# Reshaping a minibinder for the DBB domain, substitution by substitution

A phenylalanine sits at the end of a short helix in the DBB domain of chicken phosphoinositide 3-kinase adapter protein 1. The surface around it was the target for a 71-residue, two-helix minibinder. All the structures and binding outcomes below came from computation, and none was measured.

Target sequence: VQPDHIRCGVQTTVYIIMKCRLDDKVKTEVEFSPENSSSVRVLAELENEYTISVEAPNLTSGTVPLQIYSGDLMVGETSVTYHTDMEEISSLLANAANPVQFMCQAFKIVPYSIEALDKLLTESLKKNIPASGLHLF

Starting binder: SIKKFLKKLLKKNEKDLKEIESKYNEFYIEFKKKGKNKSKEEKQFLKVMIYMIKMLQRIIPKIEMLLKKLN

Co-folded model of the target and the binder:
């Protein structure tokens, strides 16, 4: 299955490559069977006789077994893992050399310090930027 | 100009604070739901988010003060 990991809350198309030829004359469905909630059956589209695609439902985090049905016949099984942004980012954070810098980059935050802002203001005031604006144009 | 830059920076930091507070609340709710399955990595992640929130909370008043002085 591709991708084999899905981010919760993000609409994702999942591609499954079958070992056997699919029958294009019957419905192909994928049943998502999460551990702690009701199964969800989703109609799959045949991309070719060996490949199906399905819009993954929005499920909570965890590994979700998938059952692939051709009509009423189960023709395959696989699984997909749903994860949250927290699980993904926290795993990457654990390997980061500078955790705060990593997190600021991930959330697109520029980490100005109080000292850096004070320095910026002090230097700007001391220079008394000319009316023509040395840095304006 | 430096005044225009600081106004832009203030707006960006205010927006960033609201967004990260919202994300923190979402992640905190998710973290609380896990109970026994809480990991060290997730705890560290939330602690760093708190640090970032506090950083933004300190910087915003500083930018406002600098803008007032440049008035």
């Amino acid at each position: 299955v591709q991708p084999d990991h899905i981010r919760c809350g993000v609409q994702t198309t999942v591609y499954i490559i079958m070992k056997c030829r699919l029958d294009d004359k019957v419905k192909t469905e994928v049943e998502f069977s999460p551990e702690n909630s009701s199964s969800v059956r989703v109609l799959a589209e045949l991309e070719n006789e060996y490949t199906i695609s399905v819009e993954a439902p929005n499920l909570t985090s965890g590994t979700v077994p998938l059952q692939i049905y051709s009509g009423d016949l189960m023709v395959g099984e696989t699984s997909v893992t749903y994860h949250t942004d927290m699980e993904e980012i926290s795993s990457l954070l654990a390997n980061a050399a500078n955790p705060v810098q990593f997190m600021c980059q991930a959330f697109k935050i520029v980490p100005y310090s109080i000292e850096a802002l004070d320095k910026l203001l002090t230097e700007s005031l001391k220079k008394n930027i000319p009316a023509s604006g040395l840095h304006l144009f | 100009s430096i005044k225009k830059f600081l106004k832009k920076l203030l707006k960006k930091n205010e927006k960033d604070l609201k967004e990260i507070e919202s994300k923190y609340n979402e992640f905190y709710i998710e973290f609380k739901k896990k109970g026994k399955n809480k990991s060290k990595e997730e705890k560290q992640f939330l602690k760093v988010m708190i640090y970032m929130i506090k950083m933004l909370q300190r910087i915003i008043p500083k930018i406002e003060m600098l803008l007032k002085k440049l008035n």

Each round altered the current lead, the best design up to that point. Residues named below with numbers up to 71 are the binder's, and those with higher numbers are the target's.

## Round 1: p.Lys23Tyr and p.Lys69Arg

One lysine was replaced in each helix of the starting binder, which had no reliable placement on the target. The pair was predicted to impair binding. The variant could not be placed either, so no contacts explained the result.

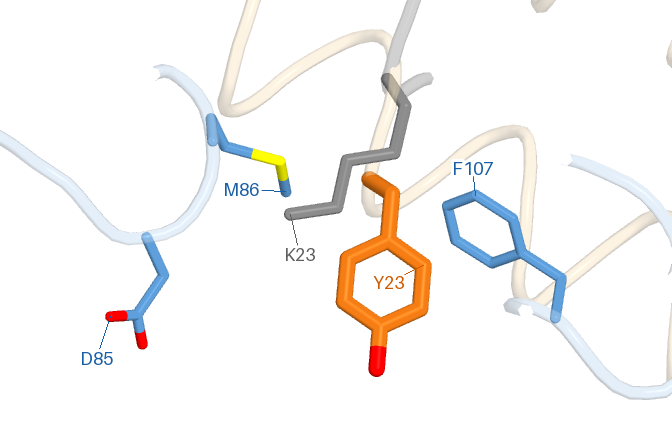
The p.Lys23Tyr substitution near target Asp85, Met86 and Phe107, with the old side chain gray, the new one orange and target residues blue. These views use one predicted model apiece and draw its polar contacts as dashes; only those that persist from model to model count as bonds in the text.

## Round 2: p.Glu19Ile

Glu19 in helix 1, whose contacts were unknown, became isoleucine. This was predicted to improve binding, and the variant became the current lead. The binder now had a defined position, with Ile19 against target Ile109. A hydrophobic side chain probably suited that neighbor better than a carboxylate, which is costly to remove from water.

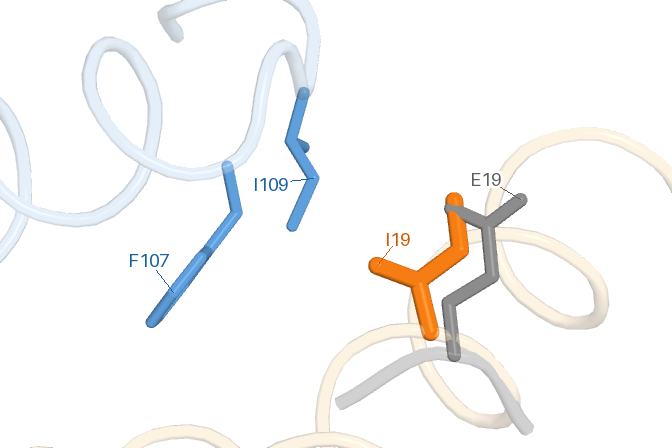
The p.Glu19Ile substitution beside target Phe107 and Ile109, with the old binder laid onto the new pose.

## Round 3: p.Asp16Asn

Asp16, which also rested on target Ile109, was exchanged for its neutral amide. Predicted binding was essentially unchanged, and the current lead stayed. Asn16 kept the contact and hydrogen-bonded to target Tyr112, suggesting that neither the charge nor this bond mattered much.

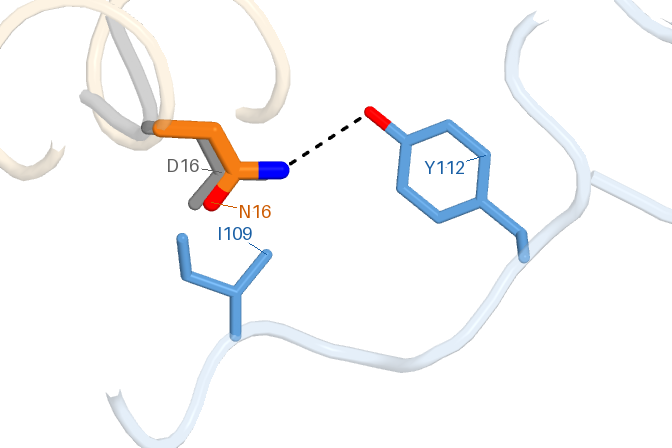
The p.Asp16Asn substitution with target Ile109 and Tyr112.

## Round 4: p.Asp16Gln, p.Lys34Asn and p.Met52Phe

Asp16 had touched target Ile109, Lys34 had formed a salt bridge with Glu87, and Met52 in helix 2 had nestled among Val100, Met103 and Ile114. The combination was computed to be unfavorable, and the binder's position became uncertain. A lost salt bridge or a rigid ring replacing flexible methionine could have been responsible.

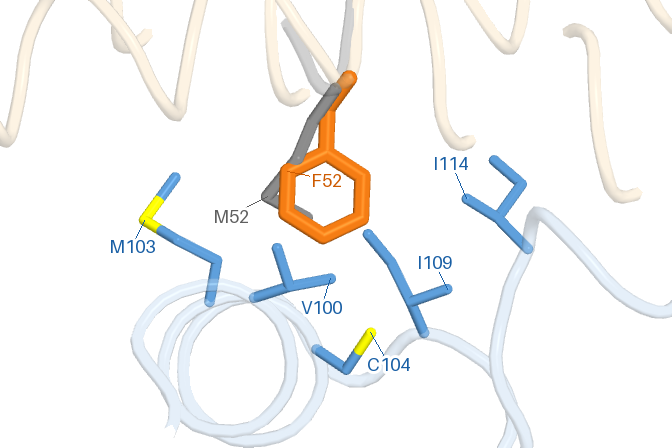
The p.Met52Phe substitution among target Val100, Met103, Cys104, Ile109 and Ile114.

## Round 5: p.Phe27Met, p.Glu41Phe and p.Lys62Met

Phe27 had lain against target Met86 and Phe107, and Glu41 against Ser90. Lys62 had paired with Asp118, hydrogen-bonded to Thr122 and touched Leu121 and Leu125. The variant was predicted to bind far worse, and no trustworthy complex emerged. Removing an aromatic contact and a salt bridge together may have loosened both helices.

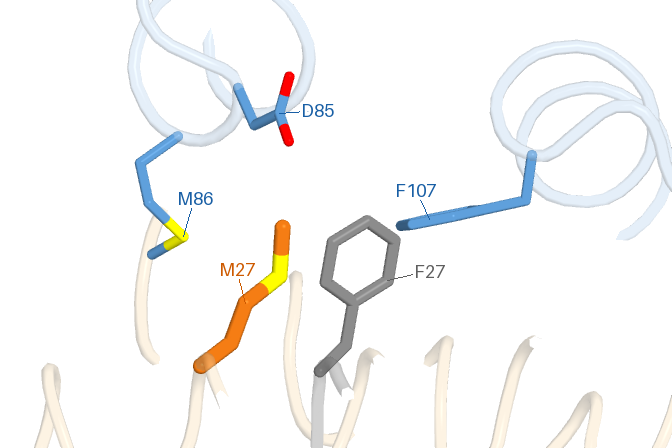
The p.Phe27Met substitution near target Asp85, Met86 and Phe107.

## Round 6: p.Lys23Phe, p.Met49Ser and p.Lys69Arg

Lys23 and Met49 had both contacted target Phe107, with Met49 also reaching Met103. Lys69 had hydrogen-bonded to Asn128 and the Leu125 backbone. The predicted effect was negative, and the binder could no longer be docked reliably. Serine was perhaps too small and polar to replace Met49, although it was not tested alone.

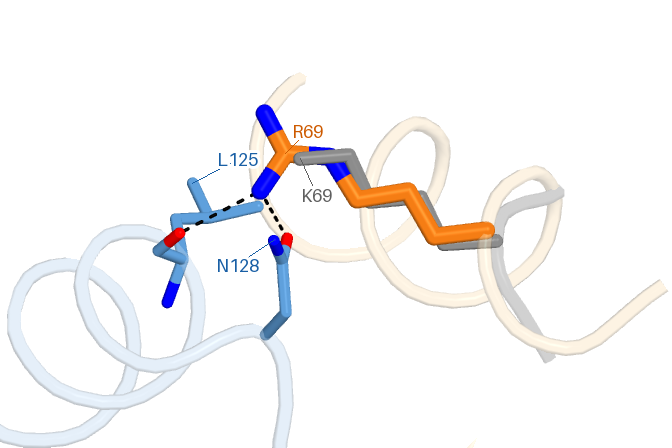
The p.Lys69Arg substitution beside target Leu125 and Asn128.

## Round 7: p.Ile2Glu, p.Asp16Asn and p.Phe27Trp

Along helix 1, Ile2 had touched target Pro130, Asp16 had met Ile109, and Phe27 had covered Met86 and Phe107. The set was predicted to strengthen binding and was carried forward. Glu2 stayed on Pro130, Asn16 only grazed the target, and Trp27 added Asp85 and Ile89 to the old ring's partners. The broader indole was a plausible contributor, though its effect was not isolated.

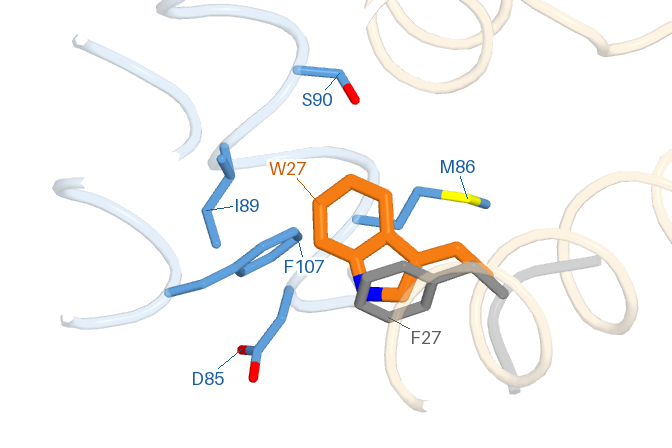
The p.Phe27Trp substitution with target Asp85, Met86, Ile89, Ser90 and Phe107.

## Round 8: p.Asn13Ser and p.Phe45Leu

Asn13 had hydrogen-bonded to target Tyr112, while Phe45 in helix 2 had contacted Ile89, Leu93, Phe102, Met103 and Phe107. The pair was computed to be slightly favorable and joined the current lead. Ser13 made no lasting contact, and Leu45 settled against Ile89, Ser90, Leu93 and Met103. Binder Asn16 gained a hydrogen bond to the Val110 backbone as Ile19 left Ile109. Leucine may have fitted more easily, but the contacts gave no clear explanation.

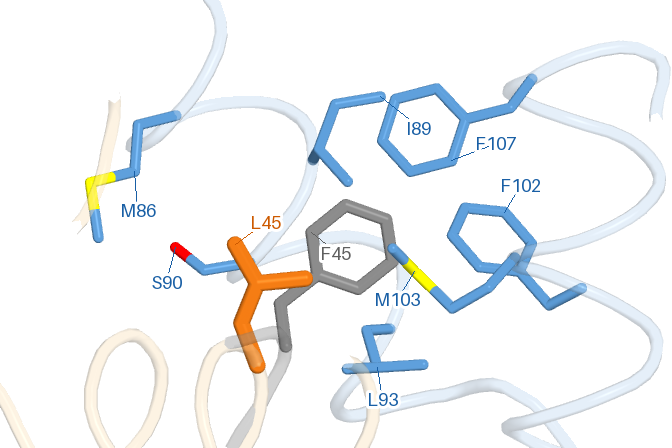
The p.Phe45Leu substitution among target Met86, Ile89, Ser90, Leu93, Phe102, Met103 and Phe107.

## Round 9: p.Asn16Val

Valine replaced Asn16, which had touched target Ile109 and bonded to the Val110 backbone. The predicted effect was neutral, so asparagine stayed. Val16 kept only the Ile109 contact, again suggesting that a hydrogen bond here was dispensable.

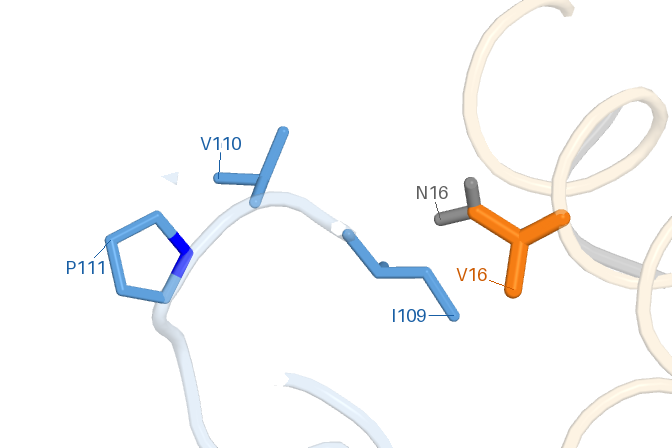
The p.Asn16Val substitution near target Ile109, Val110 and Pro111.

## Round 10: p.Glu64Lys

This substitution reversed the charge of Glu64, a helix 2 residue with no stable target partner. Computed binding hardly moved, and the change was not kept. Lys64 also stayed clear of the target, which probably explained the indifference.

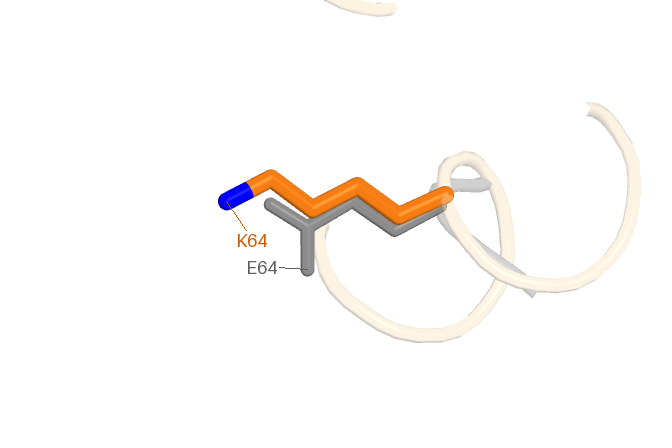
The p.Glu64Lys substitution, with no target residue close enough to draw.

## Round 11: p.Met52Ala, p.Leu56Trp and p.Ile59Trp

In the middle of helix 2, Met52 had contacted target Val100, Met103, Cys104 and Ile114. Leu56 had brushed Ile114, and Ile59 had sat among Ile114, Leu117, Asp118 and Leu121. The trio was predicted to weaken binding greatly, leaving no dependable model of the complex. Alanine may have opened a cavity while the tryptophans crowded the neighboring surface.

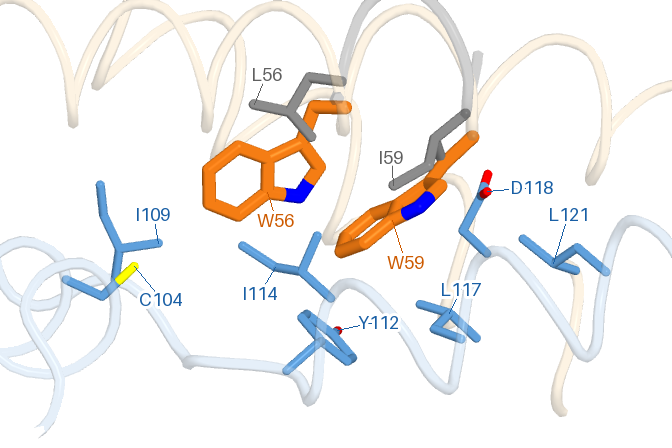
The p.Ile59Trp and p.Leu56Trp substitutions with target Cys104, Ile109, Tyr112, Ile114, Leu117, Asp118 and Leu121.

## Round 12: p.Ser39Thr and p.Lys69Arg

Ser39 in the binder's loop had no regular partner, whereas Lys69 had hydrogen-bonded to target Asn128 and the Leu125 backbone. The variant was predicted to bind slightly better and became the current lead. Thr39 stayed off the target, while Arg69 kept both bonds and also leaned on Leu125. That packing may have helped, in which case the accompanying substitutions likely outweighed it in rounds 1 and 6.

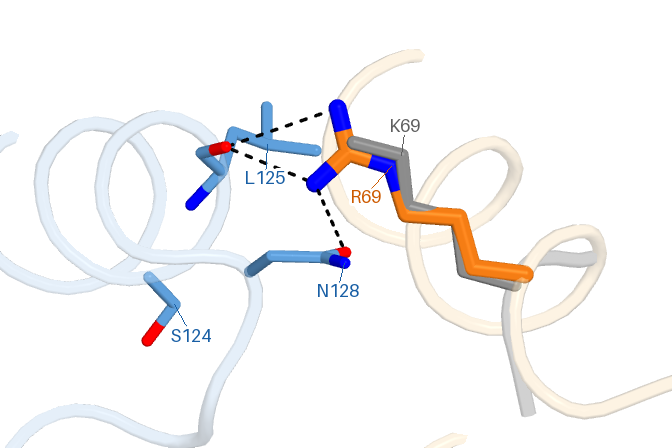
The p.Lys69Arg substitution beside target Ser124, Leu125 and Asn128.

## Round 13: p.Lys7Glu, p.Ile20Val and p.Trp27Phe

Lys7 had been free of the target, Ile20 had spanned Phe107 and Ile109, and Trp27 had covered Asp85, Met86, Ile89 and Phe107. Together the substitutions were predicted to impair binding. Glu7 remained free, Val20 lost Ile109, and Phe27 lost Phe107. The smaller side chains probably covered this hydrophobic patch less completely.

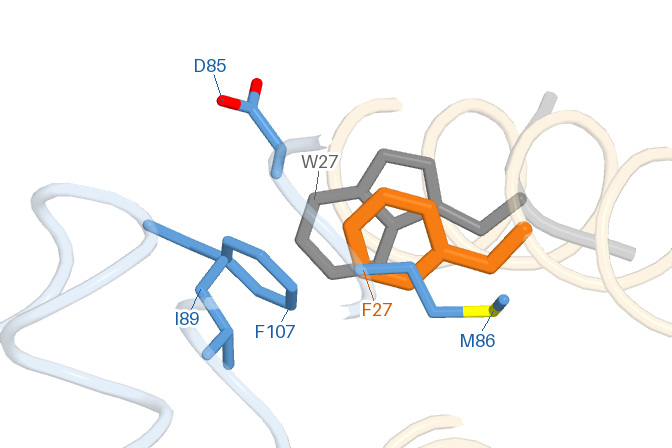
The p.Trp27Phe substitution with target Asp85, Met86, Ile89 and Phe107.

## Round 14: p.Lys8Arg and p.Leu56Tyr

Lys8 had made no persistent contact, and Leu56 had only skimmed target Ile114. Predicted binding stayed about level, and neither change was kept. Arg8 grazed Phe137, and Tyr56 pressed against Ile114 as binder Ile59 lost that contact, possibly an even trade.

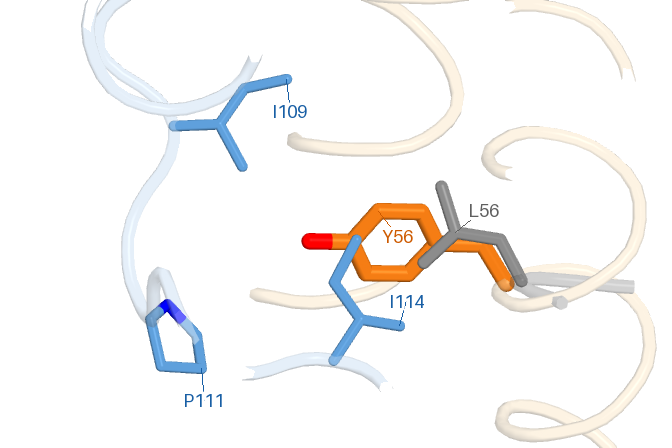
The p.Leu56Tyr substitution near target Ile109, Pro111 and Ile114.

## Round 15: p.Glu26Arg and p.Glu41Pro

Glu26 had lacked a target partner, while Glu41, early in helix 2, had touched Ser90. This pair was computed to be unfavorable. Arg26 found no partner and Pro41 still met Ser90, so the contacts did not explain the decline.

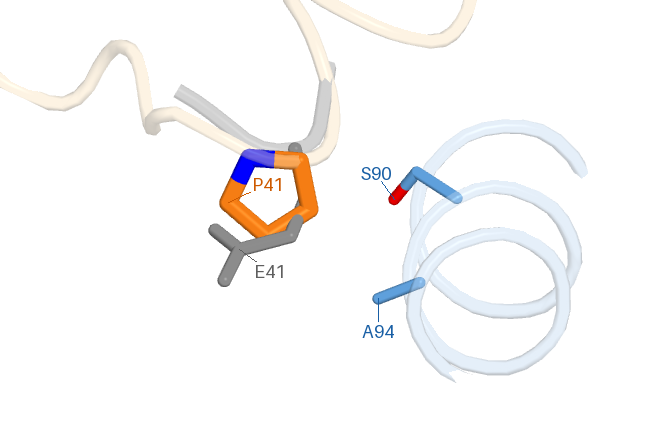
The p.Glu41Pro substitution beside target Ser90 and Ala94.

## Round 16: p.Glu2Met, p.Asn16Asp and p.Glu41Pro

Glu2 had rested on target Pro130, Asn16 had engaged Ile109 and the Val110 backbone, and Glu41 had touched Ser90. The variant was predicted to bind about as well as the current lead, which stayed. All those contacts survived, and Pro41 also reached Ala94. Proline thus seemed tolerable near the start of the helix, at least in this combination.

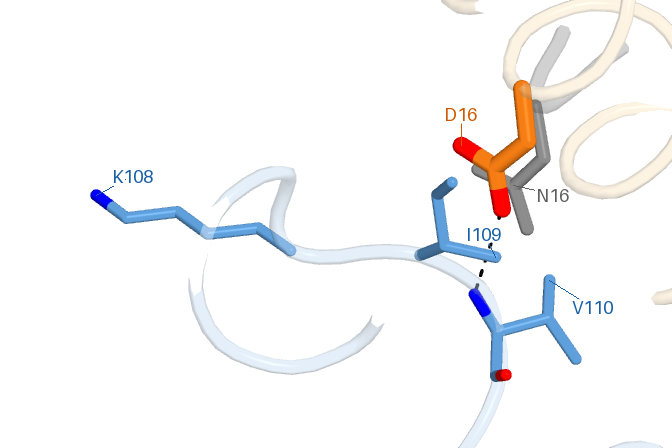
The p.Asn16Asp substitution with target Lys108, Ile109 and Val110.

## Round 17: p.Phe5Glu and p.Lys8Arg

Near the binder's N terminus, Phe5 had lain against target Leu134, His135 and Phe137, while Lys8 was unengaged. The predicted effect was slightly negative. Glu5 retained only Leu134, and Arg8 hydrogen-bonded to that residue's backbone. The new bond perhaps fell short of replacing the aromatic packing.

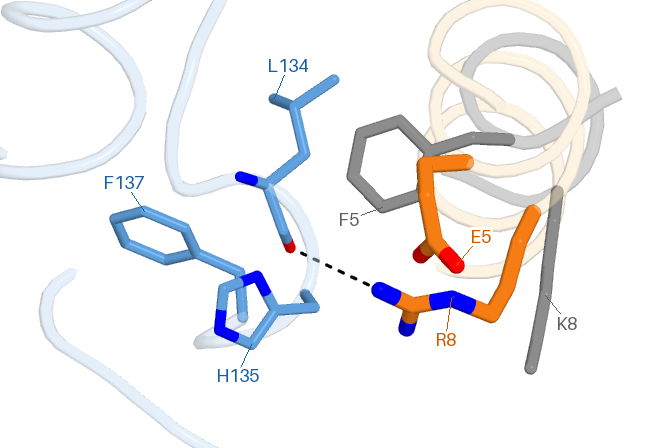
The p.Phe5Glu and p.Lys8Arg substitutions near target Leu134, His135 and Phe137.

## Round 18: p.Lys34Asn

Lys34, late in helix 1, had touched target Met86 and formed a salt bridge with Glu87. Replacing it alone was predicted to weaken binding. The shorter, neutral Asn34 held neither contact, suggesting that lysine's reach and charge were useful and that their loss also contributed in round 4.

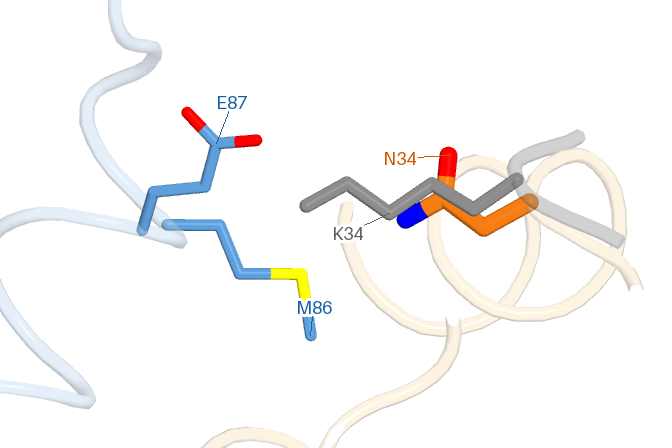
The p.Lys34Asn substitution beside target Met86 and Glu87.

## Round 19: p.Arg69His

Arg69 had lain against target Leu125 and Asn128, hydrogen-bonding to both. Histidine made no appreciable difference to predicted binding, and arginine stayed. His69 only brushed those residues, so the bonds at this edge probably mattered little or were offset by contacts gained along helix 1.

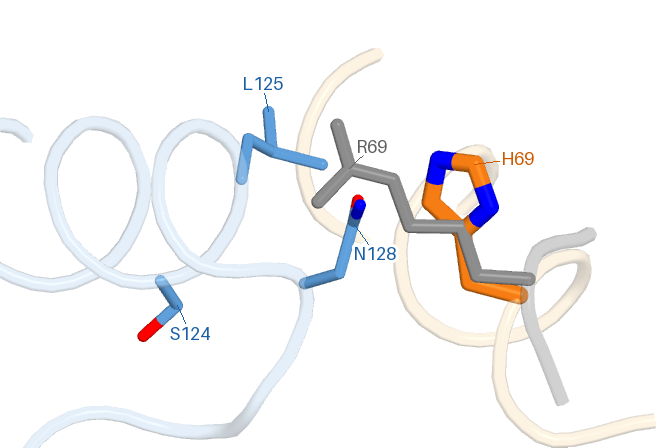
The p.Arg69His substitution with target Ser124, Leu125 and Asn128.

## The resulting design

The best design overall came from round 12: SEKKFLKKLLKKSEKNLKIIESKYNEWYIEFKKKGKNKTKEEKQLLKVMIYMIKMLQRIIPKIEMLLKRLN

It carried p.Ile2Glu, p.Asn13Ser, p.Asp16Asn, p.Glu19Ile, p.Phe27Trp, p.Ser39Thr, p.Phe45Leu and p.Lys69Arg. It was predicted to bind far better than the start, with moderate confidence in the modelled interface.

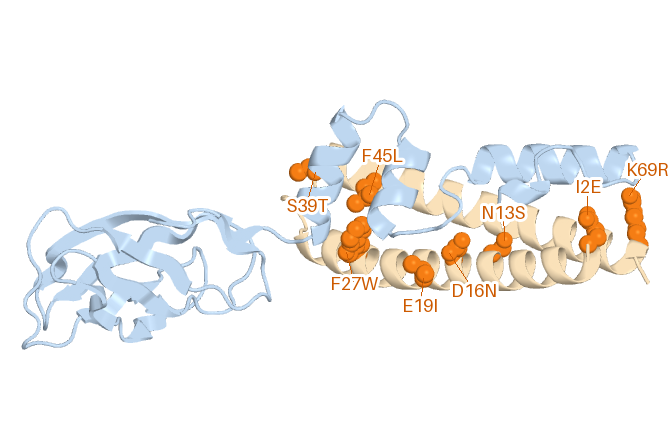
The final complex, with the target pale blue, the binder pale orange and side chains that differ from the start as orange spheres.

## What this target wants from a binder

The predictions favored hydrophobic coverage around target Phe107. On helix 1, that meant a broad aromatic at position 27 and isoleucine at 20. Isoleucine was also preferred over glutamate at 19, although its direct contact did not persist. On helix 2, Leu45, Met49, Met52 and Ile59 laid medium-sized nonpolar side chains along the surface from target Ile89 through Met103 to Leu121. Most of these positions were changed only in groups, so their individual roles remained inferences.

Around that core, the models favored long, positive side chains facing target acids: Lys34 at Glu87 and, less certainly, Lys62 at Asp118. Phe5 and Arg69 appeared to offer small benefits at the edge, while positions 16 and 64 tolerated change. The predictions argued against removing those salt bridges, shrinking the hydrophobic side chains at 20, 27, 49 or 52, or crowding positions 52 and 59 with bulky rings.